Here is our target, an HPt domain-containing protein from a Chloroflexota bacterium, or possibly one domain of it: MYVFNISIRVLDNYILRVGILQSMDDFDVEEWAEMQTKYVTHIISEIPKIKAALNSKDYEGLRIFGHNIKGSGGMYGFDDVTDVGFKMESLAKAEDFNSLEAVVGELETIINAKNCK

And here is the nanobody we start from: QVQLQESGGGLVQAGGSLRLSCTVSGRSSRPYILGWFRQAAGKGREFVAAMVIVNGTTYHTDSVKGRFTISKDSAKNTMYLQMNSLKPEDTAVYYCAHKRLTFGGGDFEDVDNWGQGTQVTVSS

The site has two main parts. A target loop from Gln22 to Asp28 offers exposed backbone and the hydrophobic side chains of Met24 and Phe27. Beside it, a helical surface presents Trp32, Met35, Lys38, Gly74, Met75 and Tyr76. The nanobody meets this site with all three binding loops, the CDRs, and with some of its framework.

Everything you will see, structures and outcomes alike, is predicted by computer and untested by experiment. At each step a script makes one or more swaps in the best binder so far, which we call the reference. Numbering runs sequentially along each chain, without an antibody scheme, and residues from here on are the binder's unless marked as the target's.

We begin with Gly26Lys in CDR1, where the glycine only brushes target Gln22. This swap likely makes a tighter binder, and it becomes the reference. The lysine itself finds no lasting partner. Its neighbor Arg27, however, now hydrogen bonds to the backbone of target Ser23 and rests against target Met24, while Asn77 stops packing against that serine. Replacing a flexible glycine may help indirectly, by changing how the loop sits.

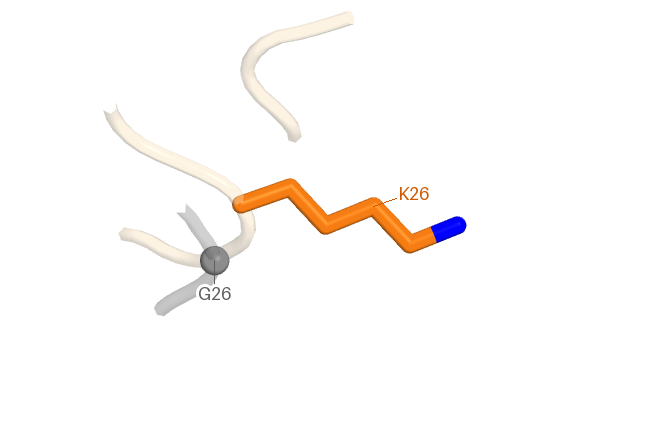
Gly26Lys, with the old side chain in gray and the new one in orange; target residues are blue in the close-ups, though none is near enough to draw here. Each close-up shows one of several predicted models, with close polar atoms joined by dashes; the text counts only contacts that most of the models share.

Next is Phe103Leu in CDR3, where the ring lies against target Lys38 and His42. In this variant, predicted recognition of the target is about the same, so the reference stays. Leucine touches target Lys38 and Tyr39 and makes a backbone hydrogen bond to target Tyr76, while Pro31, Tyr32 and Ile53 lose touch with target Phe27. The position apparently does not need an aromatic ring.

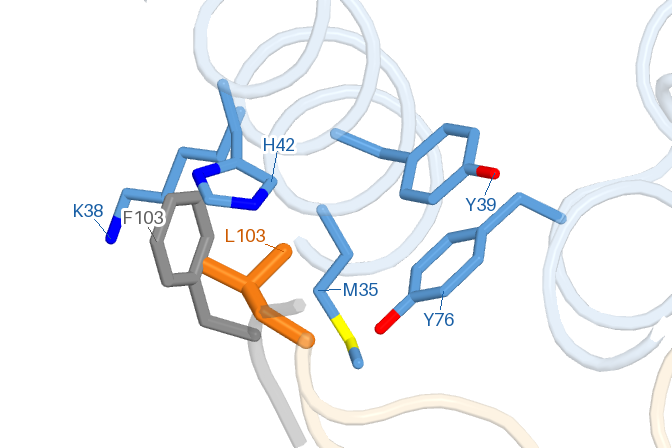
Phe103Leu, with target Met35, Lys38, Tyr39, His42 and Tyr76.

Leu34Tyr changes a CDR1 residue that just grazes target Met24. The predicted outcome for engagement of the target is a loss, and we keep leucine. Tyrosine does pack against target Met24, as does framework Met79. But Arg27 leaves that methionine, Ser29 loses its backbone pairing with target Asp28, and Pro31 comes off target Phe27. The larger ring probably gains its contact by displacing the rest of CDR1.

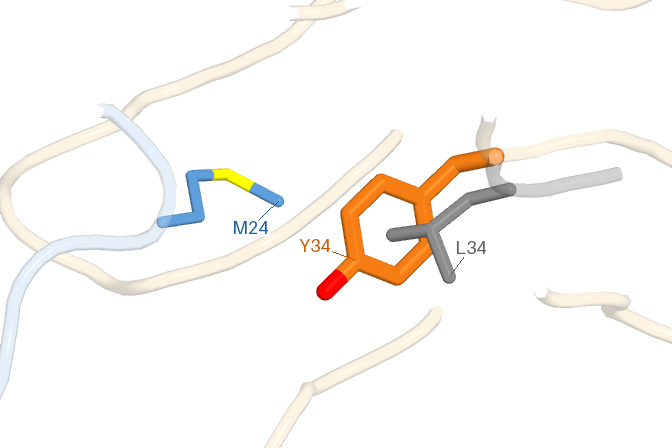
Leu34Tyr beside target Met24.

Now consider Arg30Tyr/Pro31Leu/Asn55Trp/Thr57His. In CDR1, Arg30 forms a salt bridge with target Glu31, and Pro31 sits against target Phe27, Trp32 and Met35. In CDR2, Asn55 hydrogen bonds to the backbone of target Gly74 and Met75, and Thr57 to that of target Gly74. Per the model, this combination probably lowers affinity sharply, and it is dropped. The binder can no longer be placed reliably, so we have no new contacts to read. Losing close-fitting polar interactions is a plausible cause, though no single swap can be blamed.

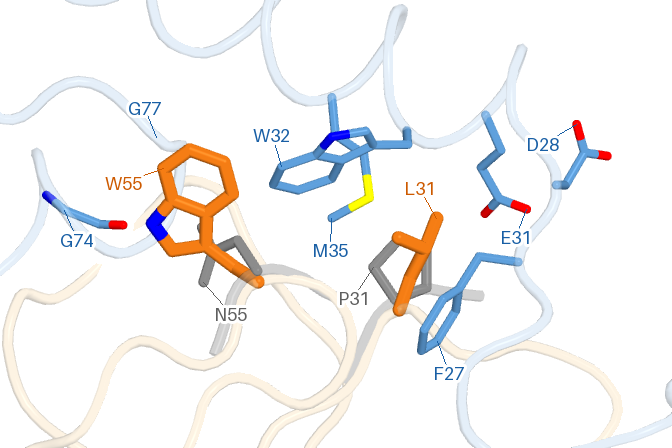
Asn55Trp and Pro31Leu laid onto the earlier design's pose, with target Phe27, Glu31, Trp32, Met35 and Gly74 among the residues drawn.

Thr57Phe comes alone, replacing the threonine that both touches target Gly74 and bonds to its backbone. With this swap, binding is expected to increase, and we have a new reference. The ring spreads over target Gly74 and Met75. The threonine's hydrogen bond is gone, as are the bond from Tyr59 to target Gly71 and the contact of Ile33 with target Met75. A glycine leaves a flat patch on a helix, and covering it with a ring seems to outweigh those losses.

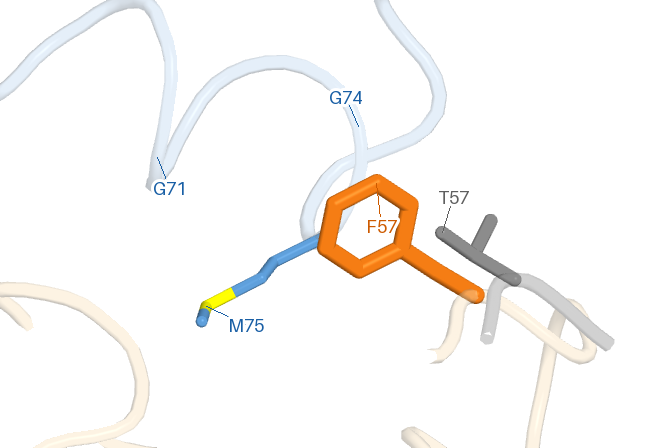
Thr57Phe, with target Gly71, Gly74 and Met75.

The Gly106Glu variant alters a CDR3 glycine in faint contact with target Met75. It is predicted to be neither stronger nor weaker, so the reference is unchanged. The glutamate leans on target Met75 but forms no hydrogen bond or salt bridge with the target, which may be why the added contact brings no benefit.

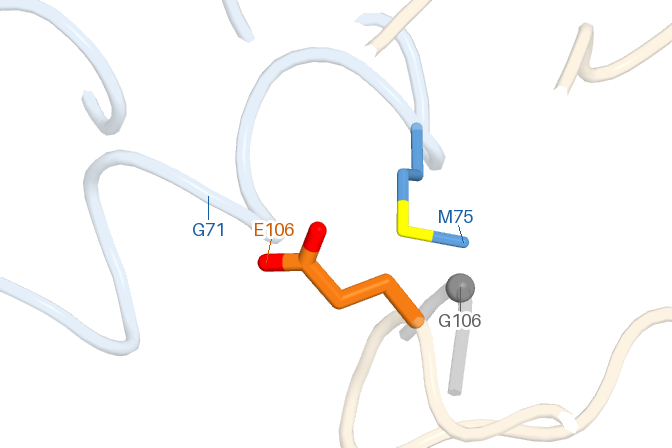
Gly106Glu, with target Gly71 and Met75.

Back in CDR1 we have Arg27Leu. The arginine lies against target Leu21 and Met24 and hydrogen bonds to the backbone of target Ser23, Met24 and Asp26. The swap likely makes the binder tighter, and it is carried forward. Leucine retains only the packing against target Met24, so the contacts alone do not explain the gain. Perhaps the arginine's bonds scarcely repaid the cost of pinning down a long, charged side chain and stripping away its water.

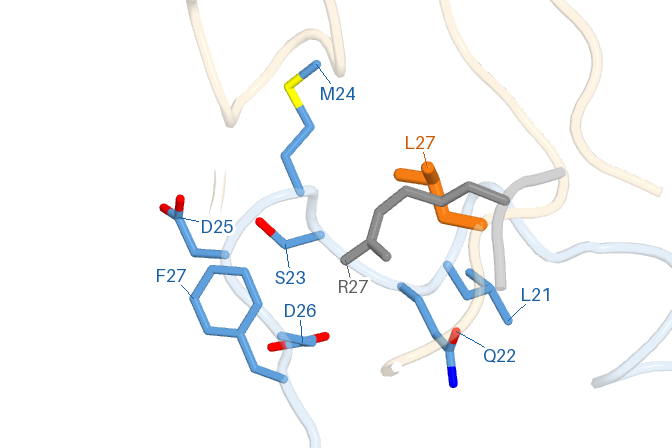
Arg27Leu beside the target stretch from Leu21 to Phe27.

The next step is Leu27Arg/Ser28Thr/Asn55Arg/Gly104Phe. Leu27 rests on target Met24, and Asn55 holds the backbone of target Gly74 and Met75. Ser28 only skims target Gln22 and Asp26, as Gly104 does target Tyr76. In this variant, predicted recognition is far poorer, and the reference stands. No dependable binding arrangement emerges. The return to Arg27 undoes an earlier gain, and arginine may be too long to take over the bonds of Asn55, but we cannot separate the effects.

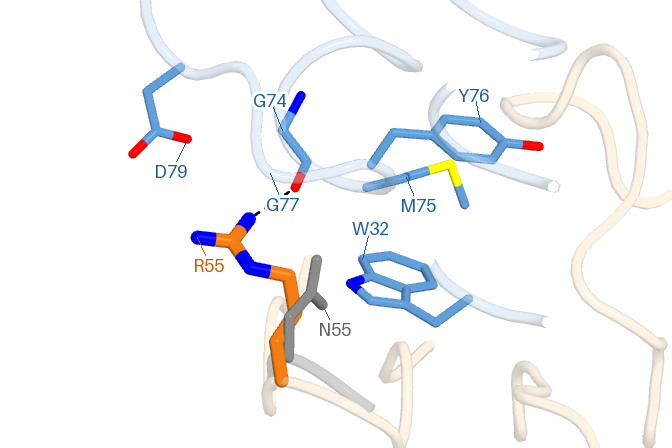
Asn55Arg, with target Trp32, Gly74, Met75, Tyr76, Gly77 and Asp79.

Ser28Tyr/Pro31Glu/Phe103Ile/Gly104Met again changes the lightly engaged Ser28 and Gly104. It also replaces Pro31, now against target Glu31, Trp32 and Met35, and Phe103, against target Lys38 and His42. The computed outcome for engagement is a large loss, so none of it is kept. Tyr28 reaches target Gly19 and Ile20, and both Ile103 and Met104 meet target Tyr39 and His42. Yet the binder's new Glu31 holds nothing steadily, Leu27 leaves target Met24, and Ser29 lets go of target Phe27 and Asp28. One suspect is the negative charge introduced beside a hydrophobic patch and the target's own Glu31.

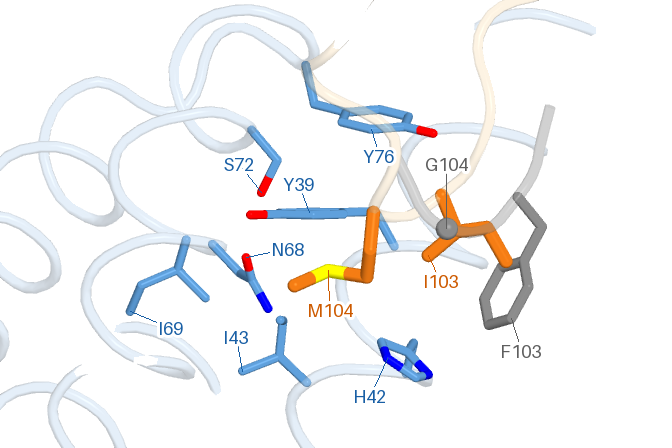
Phe103Ile and Gly104Met, with target residues including Tyr39, His42, Asn68 and Tyr76.

Phe103Leu now returns on the current reference, where the ring still touches target Lys38 and His42. Per the model, it probably does not alter affinity, and phenylalanine stays. Leucine settles against target Tyr39 and Tyr76, with a backbone hydrogen bond to the latter, and Leu101 picks up target Met75. This looks like an even trade of packing partners.

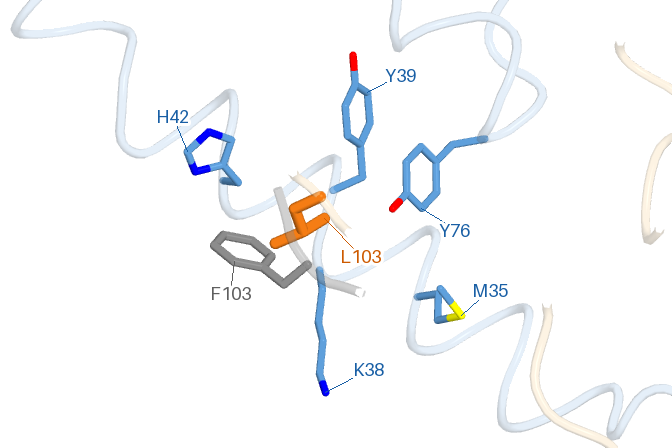
Phe103Leu in this later background, with target Met35, Lys38, Tyr39, His42 and Tyr76.

Then comes Lys26Gly/Asn55Pro/Phe57Thr/Gly104Asn. Lys26 has no stable partner, Asn55 and Phe57 both engage target Gly74 and Met75, and Gly104 lies at the edge of target Tyr76. Binding is expected to decrease greatly, and the variant is set aside. Its position on the target is too uncertain to interpret. We can infer a cost from reversing two helpful swaps, and proline cannot donate hydrogen bonds as asparagine does.

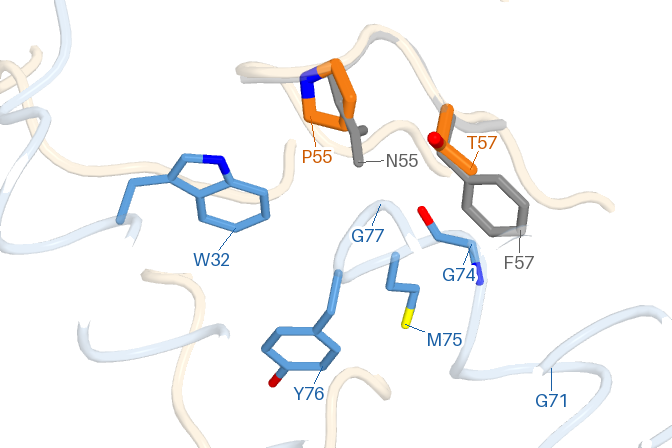
Asn55Pro and Phe57Thr laid onto the earlier design's pose, with target Trp32, Gly71 and Gly74 through Gly77.

The Leu27Val/Phe103Leu/Gly105Ser/Gly106Glu variant is built from the same reference. Leu27 touches target Met24, and Phe103 target Lys38 and His42. Both glycines brush target Met75, with Gly105 also near target Ser72 and Tyr76. The variant is predicted to be the stronger binder and becomes the reference. Val27 only skims the target loop, Ser105 has no persistent contact, and Leu103 lies against target Lys38 and Tyr39. Glu106 packs against target Met75 and Tyr76 and now hydrogen bonds to that tyrosine, while Thr102 loses its own bond there. The new bond may matter, but Phe103Leu and Gly106Glu were each neutral alone, so the credit belongs to the combination.

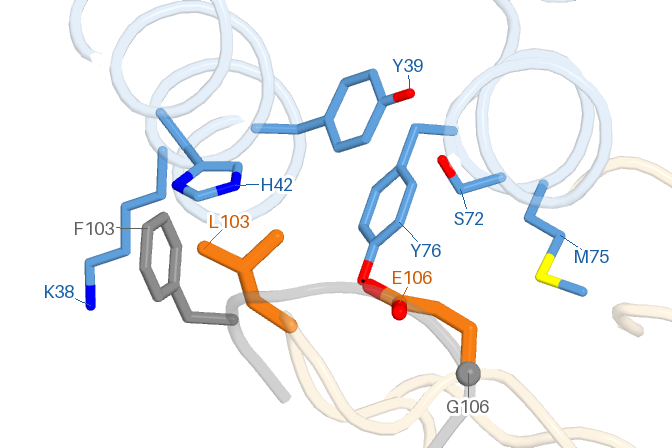
Phe103Leu and Gly106Glu, with target Lys38, Tyr39, His42, Ser72, Met75 and Tyr76.

Glu106Tyr replaces that glutamate, with its packing against target Met75 and its bond to target Tyr76. This likely makes a looser binder, so glutamate remains. The new ring touches target Asn68, Gly71, Ser72 and Met75, and Thr102 regains its bond, but position 106 no longer engages target Tyr76. This suggests that glutamate is useful when it reaches that tyrosine, which also fits its earlier neutral result.

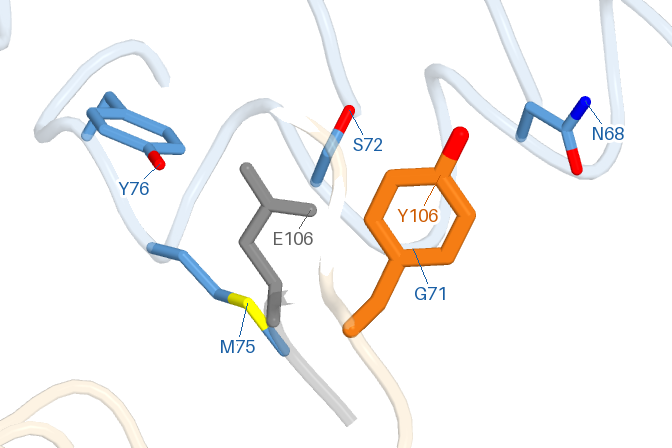
Glu106Tyr, with target Asn68, Gly71, Ser72, Met75 and Tyr76.

Ser28Phe/Leu34Tyr/Asn55His/Leu101Phe spans all three CDRs. Ser28 and Leu34 lightly touch the target loop, Asn55 bonds to the backbone of target Gly74 and Met75, and Leu101 nestles among target Trp32, Met35 and Tyr76. In this variant, modelled recognition is far poorer, and we retain the reference. The prediction settles on no trustworthy complex. Leu34Tyr was already unfavorable alone, and the other rings may add crowding.

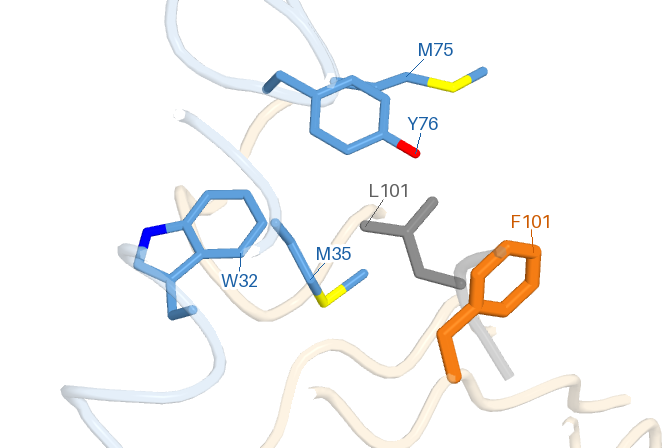
Leu101Phe laid onto the earlier design's pose, with target Trp32, Met35, Met75 and Tyr76.

Val54Phe changes a CDR2 valine that sits against target Phe27 and Trp32. The predicted outcome for engagement is a large loss, and valine is kept. Phenylalanine touches the same residues, so the contacts do not account for the drop. The space beside those target rings may simply suit a compact side chain.

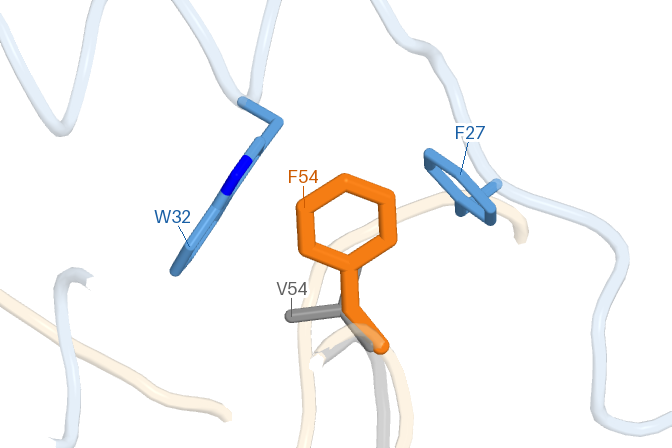
Val54Phe, with target Phe27 and Trp32.

The best design overall is therefore Gly26Lys/Arg27Val/Thr57Phe/Phe103Leu/Gly105Ser/Gly106Glu. It is predicted to bind far better than the start, with a confidently modelled interface.

Here is its sequence: QVQLQESGGGLVQAGGSLRLSCTVSKVSSRPYILGWFRQAAGKGREFVAAMVIVNGFTYHTDSVKGRFTISKDSAKNTMYLQMNSLKPEDTAVYYCAHKRLTLGSEDFEDVDNWGQGTQVTVSS

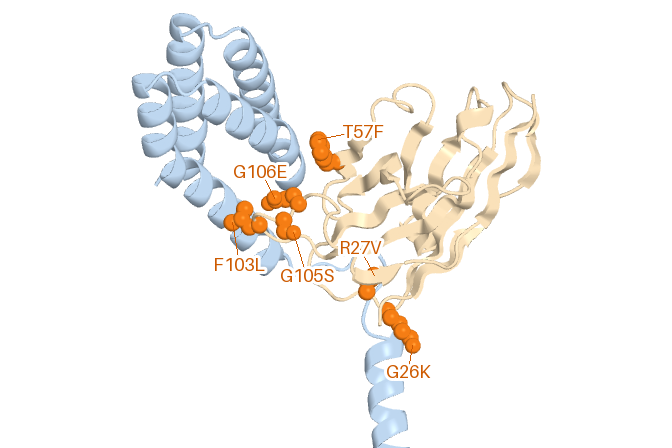
The whole final complex, with the target in pale blue, the binder in pale orange and the side chains that differ from the start as orange spheres.

So what does this target want? The predictions favor compact hydrophobic side chains, Pro31, Val54 and Leu101, on the patch formed by target Phe27, Trp32 and Met35, and an aromatic ring at binder position 57 over target Gly74 and Met75. They favor keeping Asn55 bonded to the backbone there: every variant that replaced it fared far worse, though always with other swaps present. In CDR3, position 103 accepts leucine or phenylalanine, and glutamate suits position 106 when it can bond to target Tyr76.

Along the target loop, the favored design has lysine at binder position 26 and a modest aliphatic residue at 27. It preserves the backbone pairing of Ser29 with target Asp28, the bonds from Tyr32 and Asn77 to the backbone of target Met24, and the polar hold of framework Lys72 and Ser74 on target Asp25. The predictions argue against bulky rings at binder positions 34 and 54, tyrosine at 106 and, less certainly, a negative charge at 31. On this surface, a larger side chain that touches more of the target can still give a poorer predicted fit.